# Replacing residues in a nanobody against a bacterial HAD-superfamily hydrolase

The target, a putative hydrolase of the HAD superfamily: MIKAVIFDMFETLVTLFEGRTYFGEHIAADVGADPTLFRREWHATEEARSTGKYTIEEGLEIVLKKMGLYSEENVRLAASKRKGSLDDTFSNIPDDTIALLEELKKRNIKIGLITNTFSDERDYIRRSLLFPYFDVALISYEQGIVKPDPEMFTRMTDALGLRADECLYVGDGGSRELYAAREAGMHPLQCTWFHDRGYEPHIPCPILDEFDHADHQSEVINFILS

The starting nanobody: EVQLLESGGGLVQPGGSLRLSCAASGRTSGIASMGWFRQAPGKGREFVATIDWSSGSTYYGDSVKGRFTISRDNSKNTAYLQMNSLRAEDTAVYYCAATAWADGSSGYVYLKTYWGQGTQVTVSS

Predicted starting complex, target first:
């Protein structure tokens, strides 16, 4: 019997493709960096940015200094445009997301969050209207580990006081999260309701035939009842 | 564990005001934020307002912006919701929610949301 639903945040509860988007290629264009070199250097800091070692601004400073493009203005510009994109995402939370979370609360199903995030995304999540819905939230920037580390999933079941087989895990499939949830003993469900929003090089996780799928947020309840 | 006690609900005429209080007790040292949700008959819980405990930053649901004000008193571990220009559609049970740091079994920490039992607000002539 499912007693909790555990969600990913981005491309699951909200989408970064709502409104303005601002990713590594846009940073490179704004600061005049070679896009291939910037992508490589930016990616090299991703673990540190995701695990709380660097803020976004610290990661930008490191990369831009290495490339000879550092200025306070360049860091401020890129950080500000990221915030603009996050403003759009968190100002336009889908009604279907809110309806799903409200239905879970009505049914006394616990709600968890496991998300790989950077410093600015963590701040937006914590201040969002979604955050009080989570009975337990594990944010990689605060945890010092990221999906698919099995410890992230063990921390979730420990904090909820539930067995893994009582948990439905819902995510788009990034970071091998569905495989990690299955390995932890949870029931994985791949959501595809934001699948058509991505664009190169931000293509969504492929549909994974070995997992159950939900094409709309309202379908998640069907996997609790079954 | 954090326990939350809501107060200040009641019956009020349209256009009137009420002030809700939420007092936290128990392990209050880790409170990160406090806020309110509400639930009208036959509806799900709707976000009303939240306040970050350290910075005092506030966020409001669209249906209450400009009419409701959330505030805090850290020394009393209490959050307040001032509800002005009340309308019939504000009739609901108002639930306090607090997010606080909790300890995991292996020494990690995580944010956990605690809920109050709710207080009834009825806006009727």
């Amino acid at each position: 019997m499912i007693k909790a639903v555990i969600f990913d945040m981005f491309e699951t509860l909200v989408t970064l493709f709502e409104g303005r988007t601002y990713f590594g290629e846009h940073i490179a264009a704004d600061v005049g960096a070679d896009p291939t070199l910037f992508r490589r250097e930016w990616h090299a800091t991703e673990e540190a940015r995701s695990t709380g070692k660097y803020t976004i601004e610290e990661g930008l400073e490191i990369v831009l200094k290495k490339m000879g493009l550092y200025s306070e203005e360049n860091v401020r510009l890129a950080a500000s445009k990221r915030k603009g994109s996050l403003d759009d995402t968190f100002s336009n939370i889908p009604d279907d997301t809110i309806a799903l979370l409200e239905e879970l609360k009505k049914r006394n199903i616990k709600i968890g969050l496991i998300t790989n995030t950077f410093s600015d995304e963590r701040d937006y999540i914590r201040r969002s209207l979604l955050f009080p819905y989570f009975d337990v939230a594990l944010i990689s920037y605060e945890q010092g580990i990221v999906k698919p580390d099995p410890e992230m999933f063990t921390r979730m079941t420990d904090a909820l006081g539930l067995r893994a087989d009582e948990c439905l895990y819902v995510g788009d499939g990034g970071s091998r999260e569905l495989y990690a949830a299955r390995e932890a003993g949870m029931h994985p469900l791949q959501c595809t309701w934001f699948h058509d929003r991505g664009y190169e090089p931000h293509i969504p996780c492929p549909i994974l035939d070995e997992f159950d799928h939900a094409d709309h947020q309202s379908e998640v309840i069907n996997f609790i009842l079954s | 564990e954090v326990q939350l006690l809501e107060s200040g609900g009641g019956l009020v005429q349209p256009g009137g005001s009420l002030r809700l209080s939420c007092a936290a007790s128990g392990r209050t040292s880790g409170i990160a934020s406090m806020g309110w949700f509400r639930q009208a008959p036959g509806k799900g819980r709707e976000f009303v307002a939240t306040i970050d405990w350290s910075s005092g930053s506030t966020y409001y649901g669209d249906s209450v912006k400009g009419r409701f004000t959330i505030s805090r008193d850290n020394s009393k571990n209490t959050a307040y919701l001032q509800m002005n220009s009340l309308r019939a559609e504000d009739t609901a049970v108002y639930y306090c929610a607090a997010t606080a740091w909790a300890d995991g079994s292996s020494g990690y920490v995580y944010l956990k949301t605690y809920w109050g039992q709710g207080t009834q607000v009825t806006v009727s002539s």

Residues are numbered sequentially along each chain, not by an antibody convention. All structures and changes in binding described here came from computation, not experiment.

The site on the target combined a hydrophobic patch (F131, P132, Y133), a strand (V136, A137, L138) and helices carrying the polar R126, R127, E142, Q143, R155 and D158. The nanobody reached it mainly through its CDR3 loop, with framework F37 resting on the patch and CDR2's Y59 meeting target R127. Each design was made from, and compared with, the best so far, called the parent.

## 1. Y108F/V109L

In CDR3, Y108 lay against target R155 and D158 and hydrogen-bonded to both, while the backbone of V109 bonded to target Q143. Predicted binding was essentially unchanged, so the parent stayed. F108 kept the packing without the hydrogen bonds, and L109 kept the backbone bond, suggesting that the tyrosine hydroxyl was dispensable.

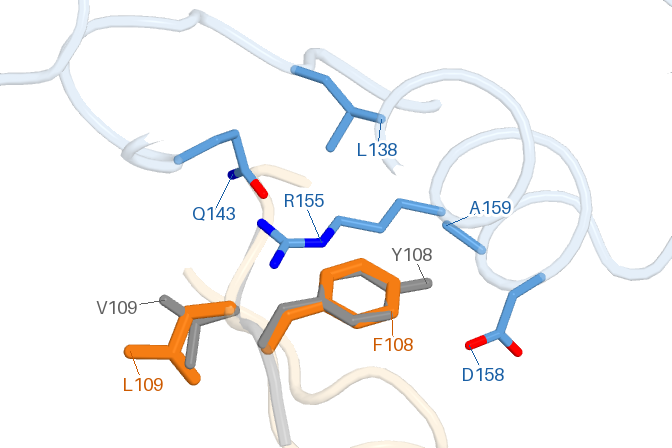
Y108F/V109L near target Q143, R155 and D158, with old side chains in gray, new ones in orange and target residues in blue. In every panel, a dashed line is a polar contact in that particular model; a bond that most other predictions lack is treated as absent in the text.

## 2. T99N/G104F

Both positions lay in CDR3, where T99 leaned on target F131 and G104 grazed target D158. This design was expected to be a weaker binder and was dropped. It could not be placed reliably on the target. A more polar group beside F131 or a bulky ring in place of glycine could have been responsible.

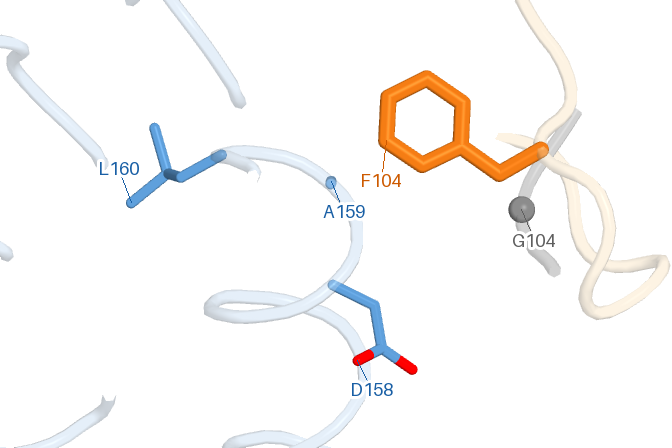
G104F beside target D158, A159 and L160.

## 3. G104K

Here the glycine at the edge of target D158 was replaced alone. A weaker binder was predicted, and the parent was retained. Although lysine could in principle pair with aspartate, no dependable pose emerged. The loop may have needed glycine's small size or its unusual backbone freedom.

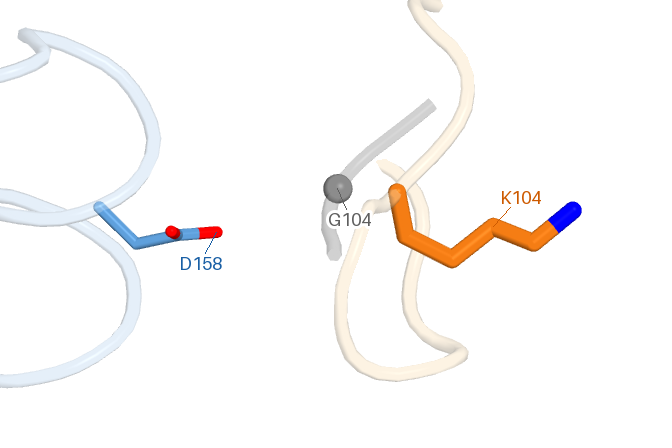
G104K next to target D158.

## 4. S105P/V109R

CDR3's S105 hydrogen-bonded to target D158 through both backbone and side chain, and V109 made its backbone bond to target Q143. The design was expected to bind about as well as the parent and was not kept. P105 simply rested on D158, binder Y108 lost its bond to that aspartate, and binder Y59 gained contact with target L129. R109 preserved the Q143 bond, which plausibly explains the tolerance there: a backbone contact needs no particular side chain.

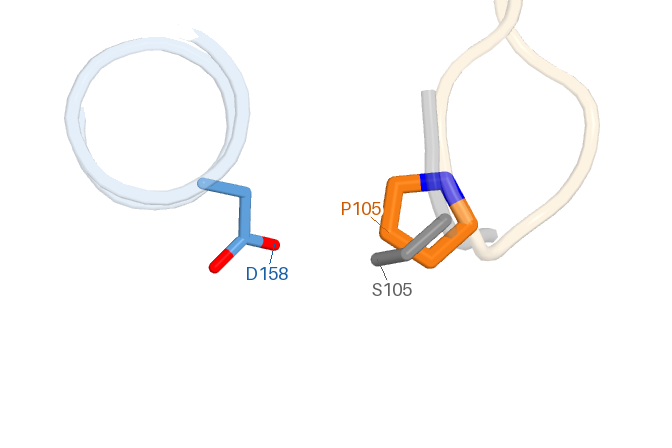
S105P next to target D158.

## 5. T50V/Y110G

T50 in CDR2 had no lasting contact with the target, whereas Y110 in CDR3 covered target V136, L138 and A159. The pair was expected to make a weaker binder and was discarded. No trustworthy complex was obtained. Stripping a large ring from a hydrophobic surface seemed the likelier cause, though T50V was not tested alone.

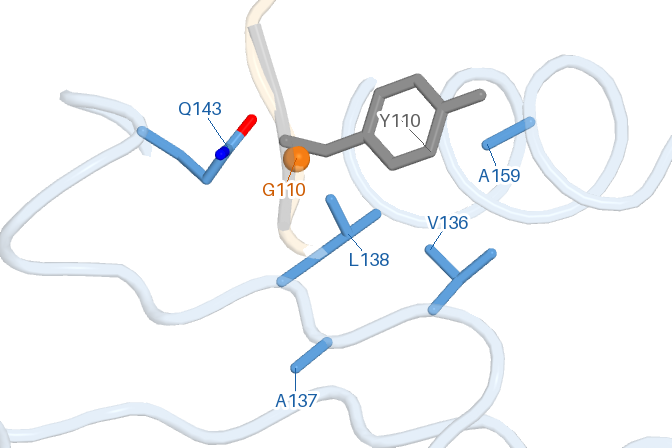
Y110G with target V136, L138 and A159.

## 6. G104D/T113V

G104 sat at the fringe of target D158, and CDR3's T113 hydrogen-bonded to the backbone of target F134 and, through its own backbone, to D135. The prediction was for a weaker binder, leaving the parent in place. The pose was uncertain. Valine lacks threonine's hydroxyl, and aspartate might repel D158, but losing the glycine could have been enough.

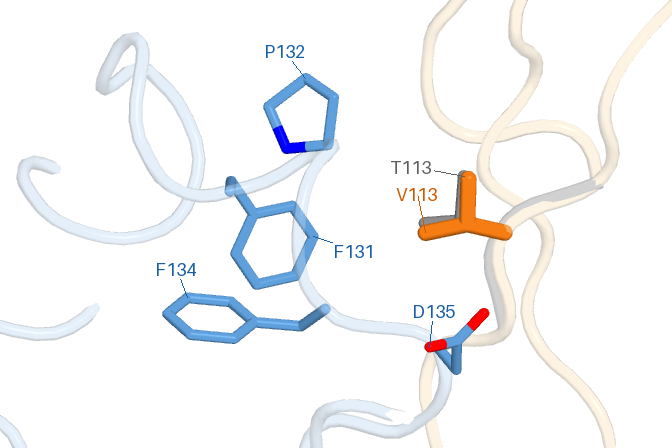
T113V near target F134 and D135, with the variant laid onto the parent's pose.

## 7. A97F/L111R

A97, at the base of CDR3, made no steady contact. L111 lay against target R126 and F131 and paired its backbone with A137. This design was expected to be a stronger binder and became the parent.

F97 reached target P132. R111 kept leucine's contacts and added a salt bridge to target E142, though it brought a like charge near R126, and binder Y59 stopped packing against target R127. Arginine's long hydrocarbon stem can stand in for leucine while its tip finds an acid. Either that or the new ring contact may have supplied the gain.

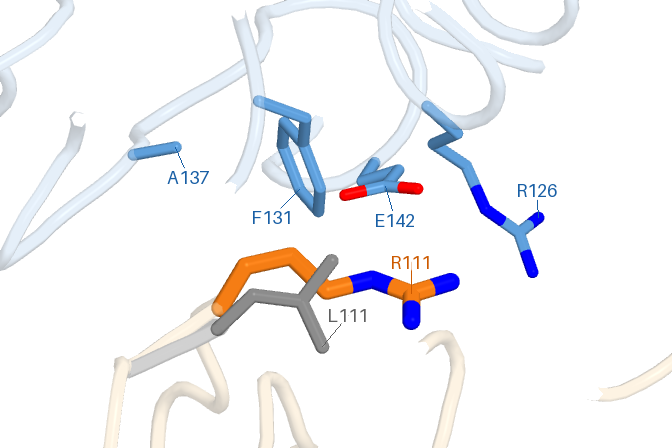
L111R among target R126, F131, A137 and E142.

## 8. T50Y/G104F

In the new parent, T50 just brushed target P132, as G104 did target D158. A much weaker binder was expected, and neither replacement was kept. The design found no convincing placement. Two large rings may have crowded the interface, and the glycine was again missing.

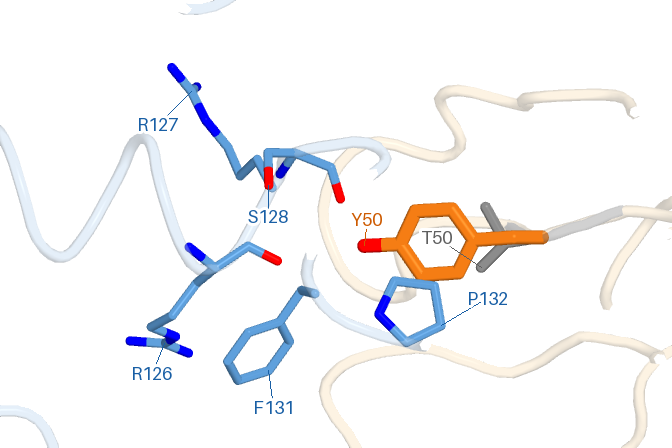
T50Y near target R127, F131 and P132, with the variant laid onto the parent's pose.

## 9. S105Q

S105 still held target D158 by backbone and side-chain hydrogen bonds. With glutamine, predicted binding stayed about level, and the parent was unchanged. Q105 lay against D158 without either bond, so packing may have offset their loss.

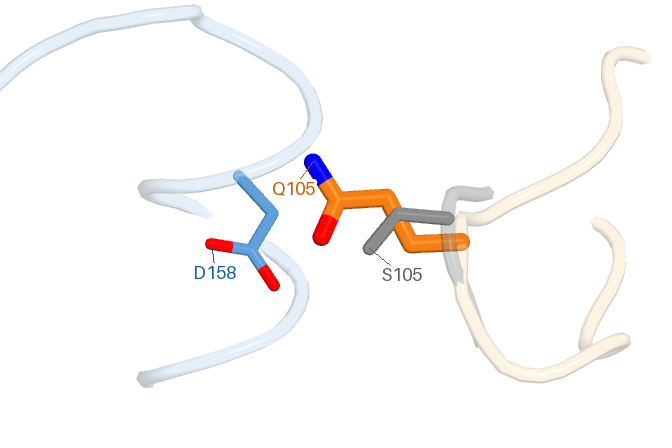
S105Q beside target D158.

## 10. G104S

Serine added only a small side chain to the position skimming target D158. The design was expected to be a weaker binder and was set aside. S104 made no steady contact, binder T113 lost its backbone bond to target D135, and the backbone of framework R45 gained one to target E102. Since small, large, positive and negative side chains had all appeared here in weaker designs, loop geometry seemed a better explanation than charge.

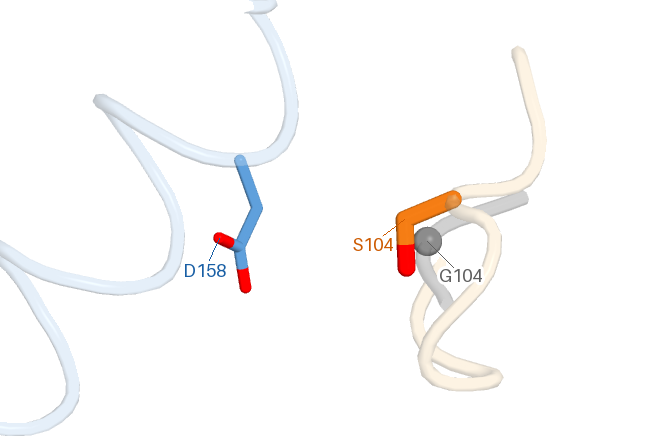
G104S near target D158.

## 11. V109G/Y110F

V109 supplied the backbone bond to target Q143, and Y110 the packing on V136, L138 and A159. Together the replacements were predicted to give a far weaker binder, so the parent remained. No reliable pose was found. Glycine may have loosened a stretch that had tolerated leucine and arginine, or the hydroxyl of Y110 may have mattered in a way the contacts did not show.

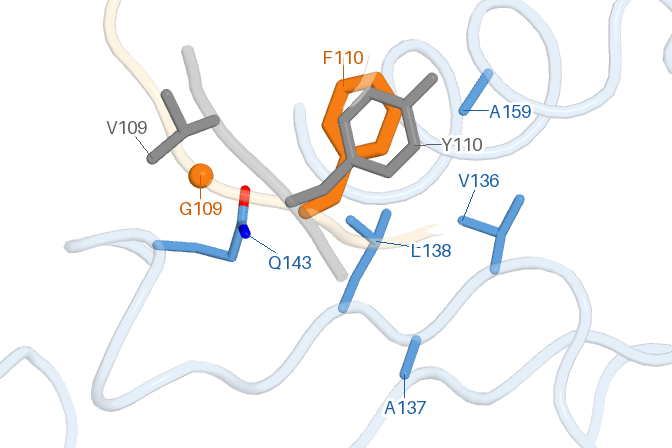
V109G/Y110F with target V136, L138, Q143 and A159.

## 12. D52F/R111K

CDR2's D52 lightly touched target R126 and R127. R111 packed against target R126 and F131, bonded to the A137 backbone and formed the salt bridge to E142. This design was expected to be a much weaker binder and was abandoned. Its position on the target was unresolved. Lysine's shorter reach might have spoiled the salt bridge, or removing an acid beside the target's arginines might have been costly.

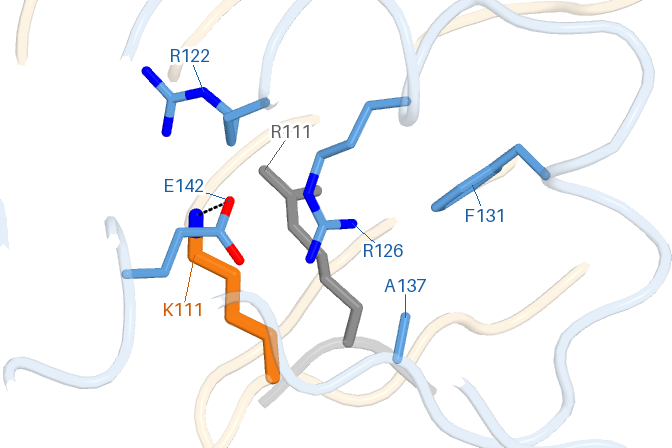
R111K among target R122, R126, F131 and E142.

## 13. F97M/Y108D

F97 rested on target P132, while Y108 packed against R155 and hydrogen-bonded to its backbone and to D158. The expectation was a far weaker binder, and the design went no further. It had no credible pose. Both rings were gone, and the new aspartate would probably have faced the like charge of D158.

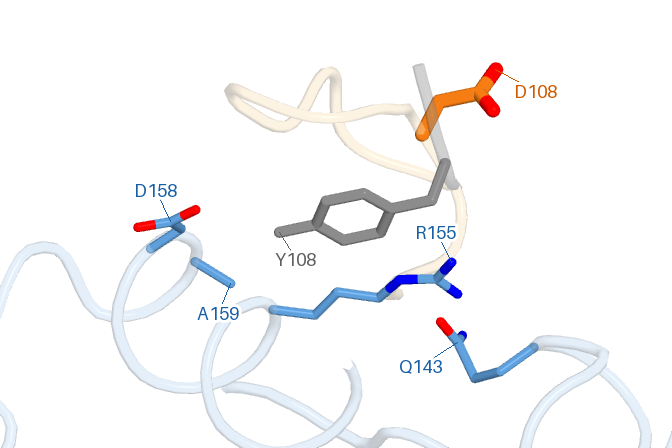
Y108D near target R155, D158 and A159.

## 14. T99I/Y108F

T99 touched target F131, and Y108 retained its packing and hydrogen bonds around R155 and D158. A stronger binder was expected, and this design took over as the parent.

I99 spanned target F131 and P132, while F108 lay against R155, D158 and A159. The tyrosine's hydrogen bonds disappeared, as did binder T113's backbone bond to target D135. Broader nonpolar contact probably outweighed these losses. Y108F had been part of a neutral design earlier, which hinted at a role for isoleucine, but neither replacement was isolated.

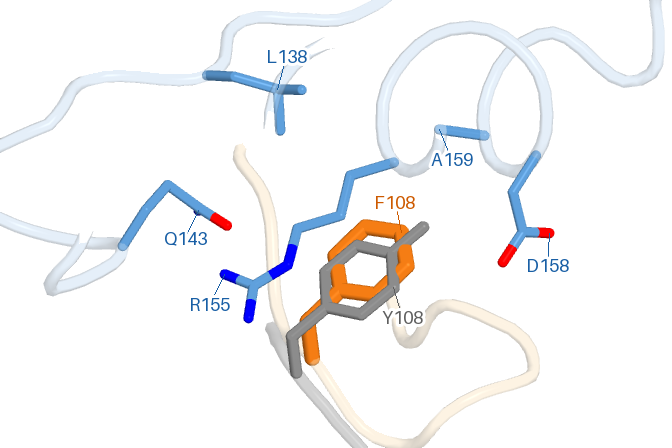
Y108F against target R155, D158 and A159.

## 15. S105Q

The serine hydrogen-bonded to target D158 was again replaced by glutamine, now alongside I99 and F108. The result was expected to be a stronger binder and was kept. Unlike in design 9, Q105 preserved the backbone bond while packing against D158, and A32 in CDR1 gained contact with target R126. The changed neighbors may have let the loop settle differently.

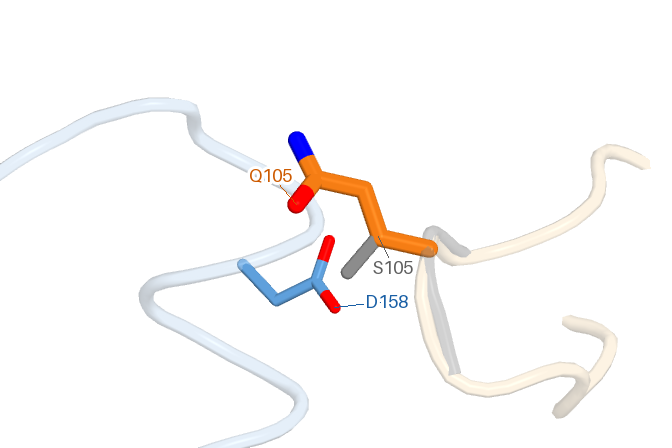
S105Q against target D158.

## The best design

Design 15, carrying A97F/T99I/S105Q/Y108F/L111R, was the best overall. It was expected to be a much stronger binder than the starting nanobody, though its modelled interface was only moderately certain.

Its sequence: EVQLLESGGGLVQPGGSLRLSCAASGRTSGIASMGWFRQAPGKGREFVATIDWSSGSTYYGDSVKGRFTISRDNSKNTAYLQMNSLRAEDTAVYYCFAIAWADGQSGFVYRKTYWGQGTQVTVSS

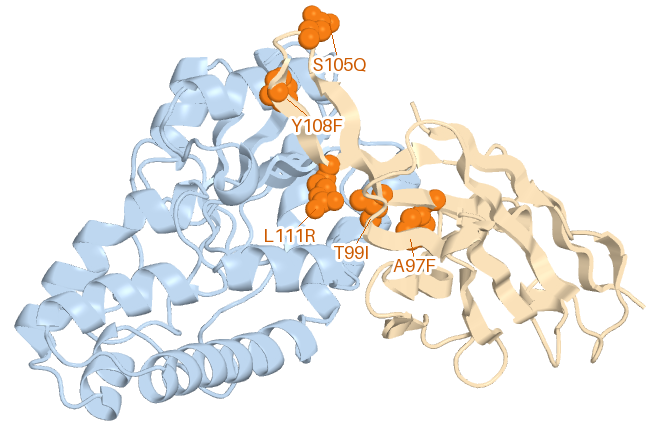
The final complex, with the target in pale blue, the binder in pale orange and side chains that differ from the start as orange spheres.

## What this target wants from a binder

The predictions favored nonpolar cover over the target's F131, P132 and Y133, supplied by binder F37, F97 and I99. They also favored aromatic rings further along CDR3, with Y110 over target V136, L138 and A159, and F108 against R155 and D158.

At binder position 111, the best designs had an arginine that packed on target F131, paired its backbone with A137 and reached E142. Binder W101 also lay against E142, V109 bonded through its backbone to target Q143, and T113 bonded to the target's F134 backbone. Glutamine at 105 was favored for meeting D158, but only once I99 and F108 were present.

The clearest thing to avoid was replacing binder G104, since every design that did so was predicted to be weaker. Glycine at 109 or 110, aspartate at 108 and bulky rings at 50 or 52 were also disfavored, with less certainty because each came with a second replacement.